Fitting a minibinder to a Phytophthora VPS9 domain-containing protein

How does a small helical protein cover a greasy surface bordered by negative charges? This site on a Phytophthora VPS9 domain-containing protein sets nonpolar side chains, which prefer burial, beside carboxylates, which prefer water or a polar partner.

The target sequence is MDWEDEAALKDKIKVLQTKPQSFFGVPPHVVAGSGSDWEDARRELRRVNEYALPLDKLKCLARAAGAIFQTCGSSRSSSGETTSSLTSVEELDMVLRPSMTTDEFISVHLFVLVMSNMSQLLITRELLRVMCDSQDITGELGYYLTTFEVAVDLLINHEDPQEPMLL

The starting binder, 68 residues long, is MSKKRLVRLIPIWVKNAIIILKKNGDENSEDIKEFKKILKKEIKILEDMDDDDEEDEKIIEMFKKYLN

The predicted pose of the binder on its target:
């Protein structure tokens, strides 16, 4: 992918911004828990390129992921109200379980990315992969970098603006 | 990563980073130190790549002078 394609990608994103979350593969139960369409996560993604250093950009991606999980966790608590009478073992299982699957996370991340108006997607994708220290990307930050790369690649490879972006 | 891609990537990053560093306050010494450390690392990677393109070498030398 050529970095000069940023303008073409921006035009594609403009069309995608008219689509509901389901178009991006976000399932109904996750949509129900999105609050203000993942506003906190969208805000974090908008700020990635306010940071000069690659690690600071990557930490910003991590905060966006954290916002997604936190918002989903609040919805999960509401969804779990019928289970509030459960034993302490069952309550621990609810707390320790991941708030969403990797596929659900990628679908939400894709929607959030489209709606964020994050600048310089292609350059940022390559910059983070190339310039982040290998020690910094071997753990949790590496997971967030990889899922960000998947979301950007889905945008790049999406050809028909009327075809849902399902995983 | 090919040398041609990295030679194109580094100037874009440097330009954007300098704008941000100036905007966030004059002489942010910790961020500026880290910026120079990263740039030195990327220049070293470029110097180790096999590419006899004279224009690429001029770009590398330009960024080396910036670090000093």
């Amino acid at each position: 992918m050529d970095w000069e394609d940023e303008a073409a990608l921006k035009d594609k994103i403009k069309v995608l911004q008219t689509k509901p979350q389901s178009f991006f593969g976000v399932p109904p139960h996750v949509v129900a828990g999105s609050g203000s369409d993942w506003e906190d996560a969208r805000r974090e993604l908008r700020r990635v390129n306010e940071y000069a250093l690659p690690l600071d950009k990557l930490k910003c991606l991590a905060r966006a992921a954290g916002a997604i999980f936190q918002t989903c966790g609040s919805s999960r608590s509401s969804s779990g109200e019928t289970t509030s009478s459960l034993t302490s073992v069952e309550e621990l299982d609810m707390v320790l379980r991941p708030s969403m699957t990797t596929d659900e996370f990628i679908s939400v991340h894709l929607f959030v990315l489209v709606m964020s108006n994050m600048s310089q997607l292609l350059i940022t994708r390559e910059l983070l992969r190339v310039m982040c220290d290998s020690q910094d990307i071997t753990g949790e930050l590496g997971y967030y970098l990889t899922t960000f790369e998947v979301a950007v690649d889905l945008l790049i490879n999406h050809e028909d603006p009327q075809e849902p972006m399902l995983l | 990563m090919s040398k041609k891609r990295l030679v194109r990537l580094i100037p874009i990053w440097v330009k954007n980073a300098i704008i941000i560093l100036k905007k966030n306050g004059d002489e942010n010494s910790e961020d500026i130190k880290e910026f120079k450390k990263i740039l030195k690392k990327e220049i070293k990677i470029l110097e180790d790549m096999d590419d006899d393109d004279e224009e690429d070498e001029k770009i590398i030398e330009m960024f080396k002078k910036y670090l000093n």

All structures and binding outcomes here are computed from modelled interfaces, not measured. At the start, the binder's first helix lies across the target's Trp3, Ala52, Ile123, Leu127, Val130 and Met131 and reaches its acidic Asp2, Glu4 and Glu126. The second helix meets target Leu53, Pro54 and Met131. Each round mutates the best design so far, called the reference, and is compared with it.

Does changing Asp31 to Asn make a better or a worse binder? A better one, by prediction, and it becomes the reference. On the second helix, Asp31 touches target Leu53 but sits near the negatively charged target Asp56. Asn keeps the contact with a similar shape and no charge, which probably relieves the repulsion.

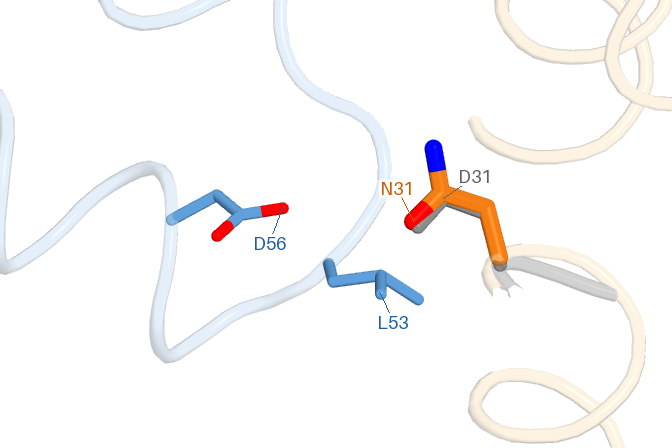
Asp31 to Asn, with the old side chain in gray, the new one in orange, and target Leu53 and Asp56 in blue. In every panel, a dashed line is a polar contact in that particular model; the text counts only contacts that most of the models share.

If Ile10 is changed to Val, does binding suffer? No, it is predicted to hold steady, and the reference keeps Ile. This first-helix residue touches target Met131, while the shorter Val makes no lasting contact, so that touch seems to contribute little.

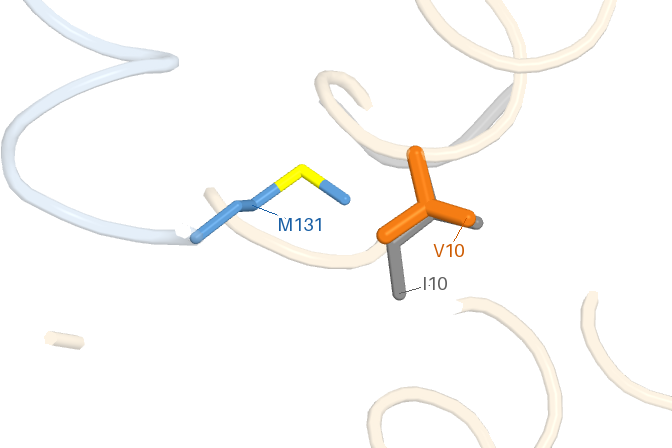
Ile10 to Val, beside target Met131.

Is it true that Pro11 to Ala with Glu42 to Trp impairs recognition? No, predicted recognition improves, and both mutations enter the reference. On the second helix, Glu42 reaches only target Met131, whereas Trp covers Val130 too. Binder Leu9 gives up target Met131, and binder Arg5 fits less closely against target Glu126 while keeping its salt bridge. Position 11 has no stable contact either way. An aromatic ring may suit this nonpolar patch, and removing proline may steady the first helix, but the two effects cannot be separated.

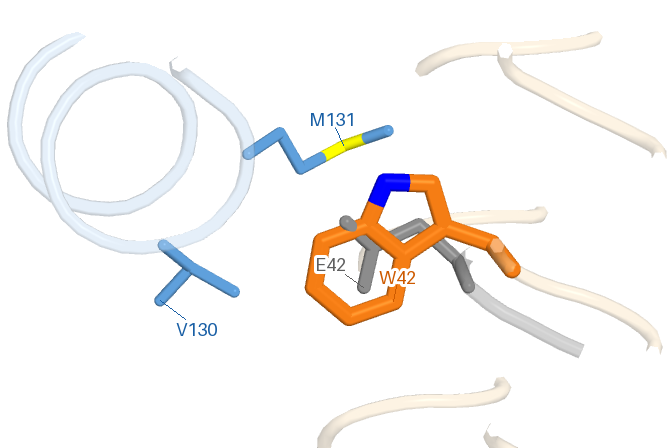
Glu42 to Trp, with target Val130 and Met131.

Would you agree that Arg8 to Lys with Phe63 to Leu beats the reference? The prediction puts them about equal, so neither mutation is kept. In the first helix, Lys retains Arg8's contact with target Trp3 and salt bridge to Glu4, but drops the bridge to Asp2. Binder Asn31 also slips from target Leu53. Position 63, on the third helix, stays clear of the target.

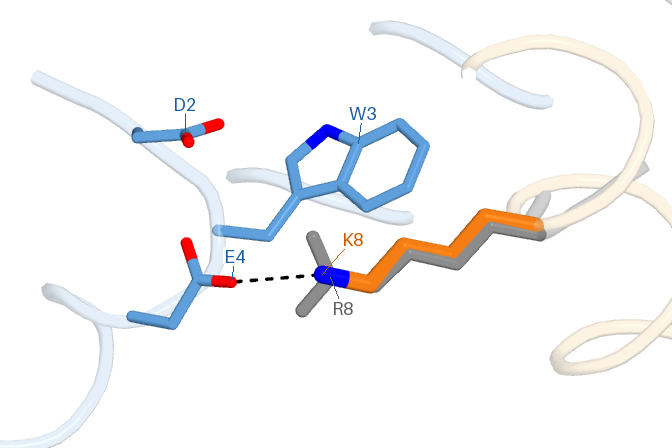
Arg8 to Lys, with target Asp2, Trp3 and Glu4.

Would you expect Arg5 to Gln with Leu9 to His to help the binder engage? No, modelled engagement weakens, and the reference stands. In the first helix, Gln loses Arg5's contact with target Trp3 and its salt bridge to Glu126. His touches target Glu126 in place of Leu9's nonpolar partners, Trp3, Leu127 and Val130. Binder Arg8 also lets go of target Trp3 and Glu4. Either mutation could contribute.

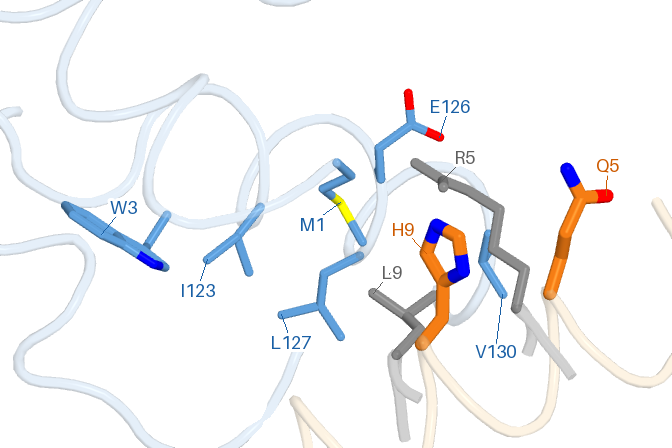
Arg5 to Gln and Leu9 to His, with target Trp3, Glu126, Leu127 and Val130.

Is the binder better or worse with Leu9 to Phe and Asn31 to Asp? It is predicted to be worse, and both are set aside. Phe keeps target Leu127 and Val130 and adds Glu126 and Met131, but loses Trp3. Asp31 restores the negative charge near target Asp56. Since that reverses an earlier gain, the decline cannot be pinned on Phe.

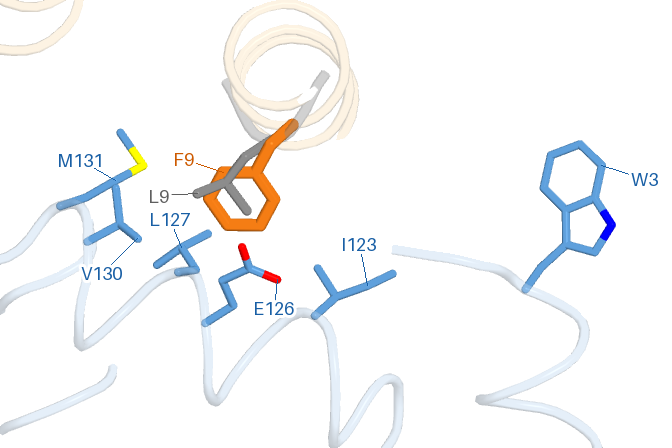
Leu9 to Phe, with target Trp3, Glu126, Leu127, Val130 and Met131.

Does binding suffer with Phe63 to Leu alone? No, computed binding holds steady, and the reference is unchanged. Neither side chain makes a lasting target contact, and the third helix apparently accepts either nonpolar residue.

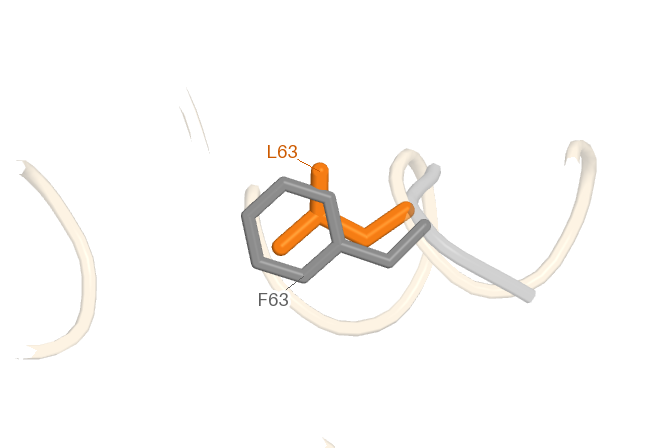
Phe63 to Leu, with no target residue near enough to draw.

Is it true that Leu9 to His alone impairs recognition? Yes, recognition is predicted to be impaired, so Leu stays. His forms a hydrogen bond to target Glu126 but abandons Trp3, Leu127 and Val130, and binder Arg5 and Arg8 lose target Trp3 as well. The polar bond apparently cannot repay the lost nonpolar contact.

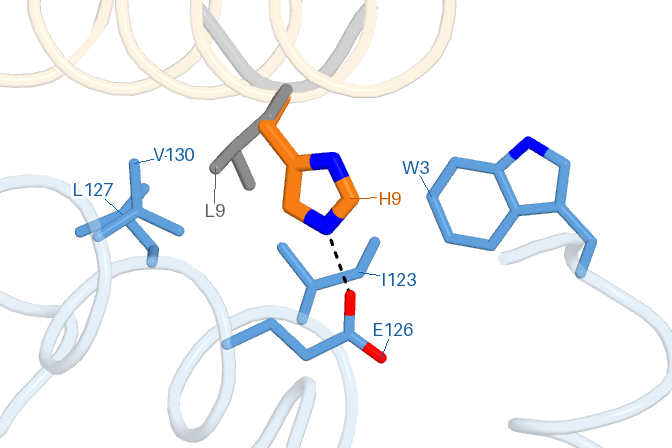
Leu9 to His, with target Trp3, Glu126, Leu127 and Val130.

Does a variant with Ile10 to Leu and Ile12 to Val outdo the reference? No, its predicted binding is about equal, and it is not carried forward. Leu10 still touches target Met131. Nearby on the first helix, Val12 holds target Ile123 but no longer reaches Trp3. These modest changes of nonpolar shape seem tolerated.

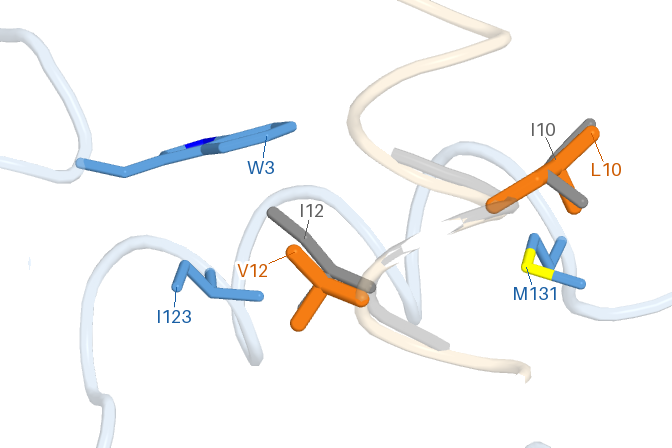
Ile10 to Leu and Ile12 to Val, with target Trp3, Ile123 and Met131.

Should Arg5 to Val with Leu9 to Lys help engagement? No, the pair is predicted to hinder it severely, and is dropped. Val5 makes none of Arg's contacts with target Trp3 and Glu126, and Lys9 keeps only target Leu127. Binder Met1 also leaves target Glu126 and Val130. Removing a salt bridge while putting a charge against a greasy patch plausibly explains so large a loss.

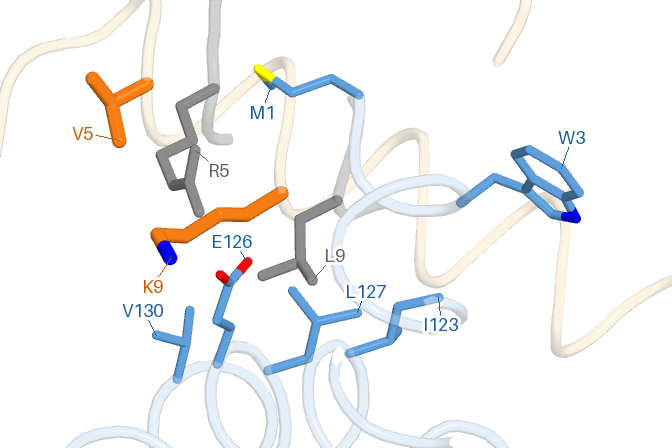
Arg5 to Val and Leu9 to Lys, with target Trp3, Glu126, Leu127 and Val130.

Does Ile10 to Pro give a better or a worse binder? A worse one in the prediction, so Ile remains. Pro still touches target Met131, but binder Arg5 and Arg8 lose target Trp3, and Arg8 loses its bridge to target Asp2. Since Val and Leu are tolerated here, the likely cause is the backbone: proline cannot donate a helical hydrogen bond and may distort the first helix.

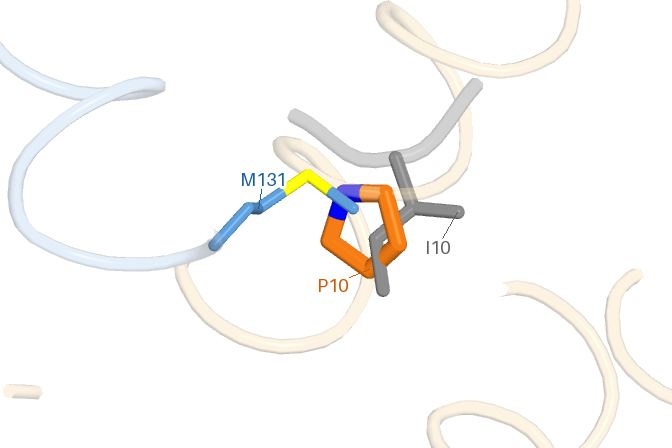
Ile10 to Pro, beside target Met131.

If Leu6 goes to Ser and Ile12 to Trp, does binding suffer? No, it is expected to hold steady, and the reference stays. Ser gives up only Leu6's glancing touch on target Val130. Trp12 keeps target Ile123 and trades Trp3 for Gln120 and Leu127, while binder Arg8 loses its bridge to target Asp2. There seems to be room for a large ring, though the pair brings no net benefit.

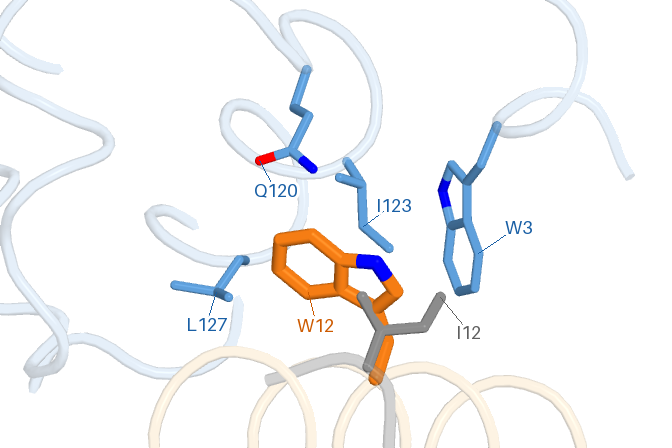
Ile12 to Trp, with target Trp3, Gln120, Ile123 and Leu127.

Is it fair to say that Ile20 to Trp with Glu34 to Phe impairs recognition? Yes, predicted recognition falls sharply, and neither is kept. In the reference, first-helix Ile20 rests against the target's loop at Glu50, Tyr51 and Ala52, and second-helix Glu34 meets target Leu53. The variant cannot be placed reliably, so its contacts are unknown. Crowding of the loop by bulky rings is only a guess.

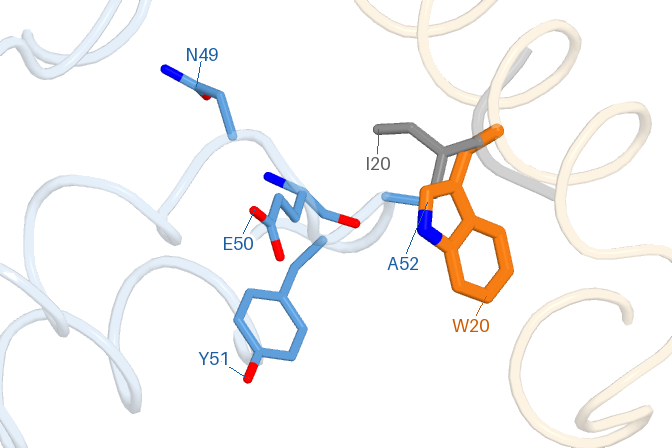
Ile20 to Trp, laid onto the earlier design's pose, with target Asn49, Glu50, Tyr51 and Ala52.

Would you agree that Arg8 to Lys alone improves on the reference? The computed result is about equal, so Arg stays. Lys again keeps target Trp3 and the salt bridge to Glu4 while missing Asp2, which suggests that the Asp2 bridge is dispensable.

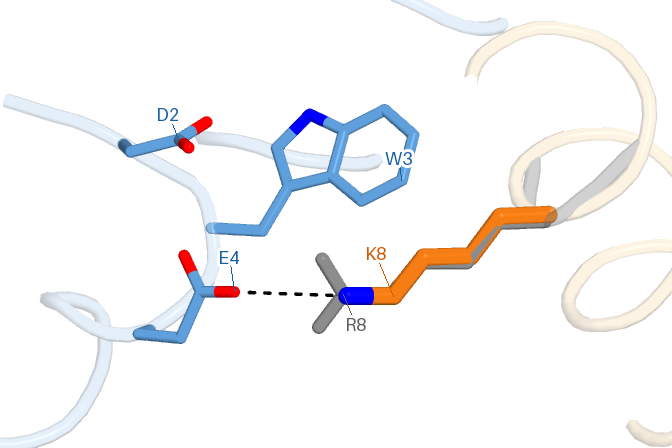
Arg8 to Lys, beside target Asp2, Trp3 and Glu4.

Would you expect Arg8 to Phe to help engagement? No, modelled engagement seems unaffected, and the mutation is not adopted. Phe leans on target Asp2 without any salt bridge, and binder positions 5, 8, 9 and 12 all lose target Trp3. A new hydrogen bond from binder Asn16 to target Gln120 may compensate, but the contacts do not fully explain the tie.

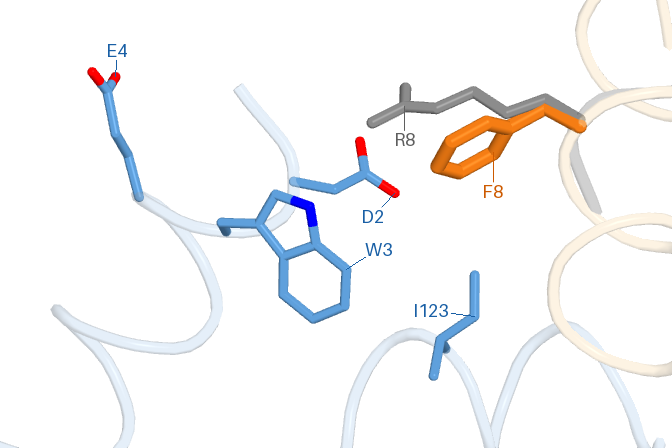
Arg8 to Phe, with target Asp2, Trp3, Glu4 and Ile123.

Do Leu9 to Arg and Trp13 to Val make a better or a worse binder? A far worse one, by prediction, and the reference holds. Arg9 leaves Leu's nonpolar partners for salt bridges with target Asp2 and Glu126. In the first helix, Val13 still touches target Leu127 and Met131, but loses Trp's contact with target Pro54 and its hydrogen bond to the Ala52 backbone. The new charge pairs apparently cannot cover these losses, though each mutation's share is unknown.

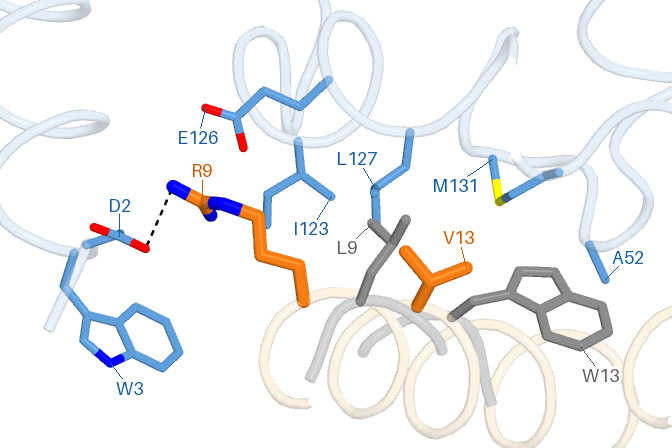
Leu9 to Arg and Trp13 to Val, with target Asp2, Ala52, Glu126, Leu127 and Met131.

Does binding suffer with Leu9 to Ser and Leu21 to Phe? Yes, it is predicted to suffer, and neither is retained. Ser9 swaps target Trp3, Leu127 and Val130 for a hydrogen bond to Glu126, and binder Arg8 loses target Trp3 and Glu4. Further along the first helix, Phe21 touches target Ala52 just as Leu does. The resemblance to His9 points toward Ser as the cause, without clearing Phe.

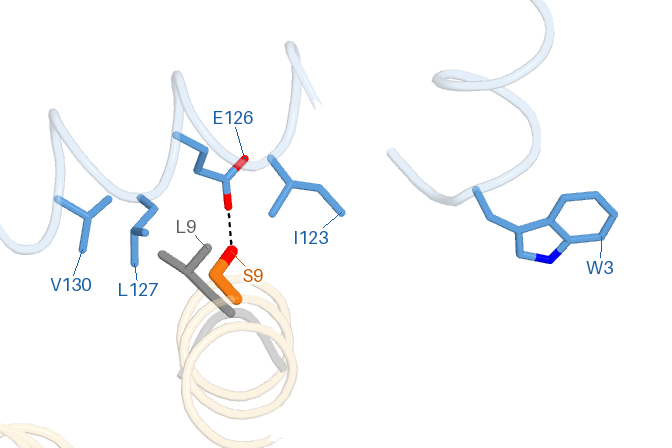
Leu9 to Ser, with target Trp3, Glu126, Leu127 and Val130.

Which design comes out best overall? The one carrying Asp31 to Asn, Pro11 to Ala and Glu42 to Trp. It is predicted to bind far better than the start, and its interface is modelled with confidence.

Its sequence is MSKKRLVRLIAIWVKNAIIILKKNGDENSENIKEFKKILKKWIKILEDMDDDDEEDEKIIEMFKKYLN

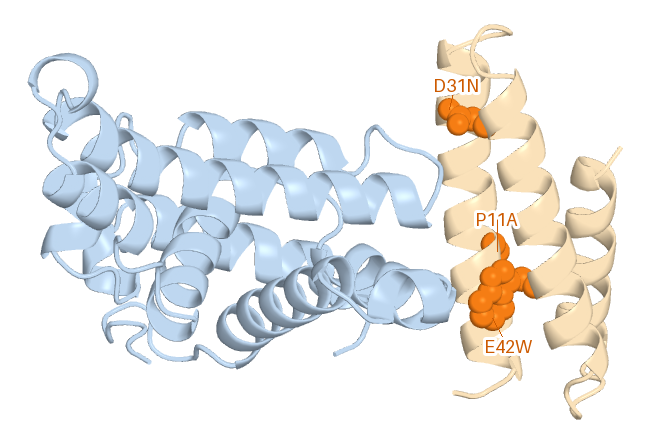
The final complex, with the target in pale blue, the binder in pale orange, and side chains that differ from the start as orange spheres.

So what does this target want from a binder? The predictions favor a nonpolar center on the first helix, most clearly Leu9 against target Trp3, Leu127 and Val130. Every variant replacing it fares worse, although only His is tested alone. They also favor keeping Trp13 at the target's Ala52 backbone, Arg5 at target Glu126, and Ile20 and Glu34 along the target's loop, all on the evidence of paired mutations. On the second helix they prefer neutral Asn31 near target Asp56 and, together with first-helix Ala11, aromatic Trp42 over target Val130 and Met131.

Binder positions 6, 8, 12 and 63 accept the substitutions tried, and position 10 accepts Val or Leu. The predictions disfavor polar or charged residues at position 9, even when they gain hydrogen bonds or salt bridges, as well as proline at 10, an acid at 31, and large rings at 20 and 34 together.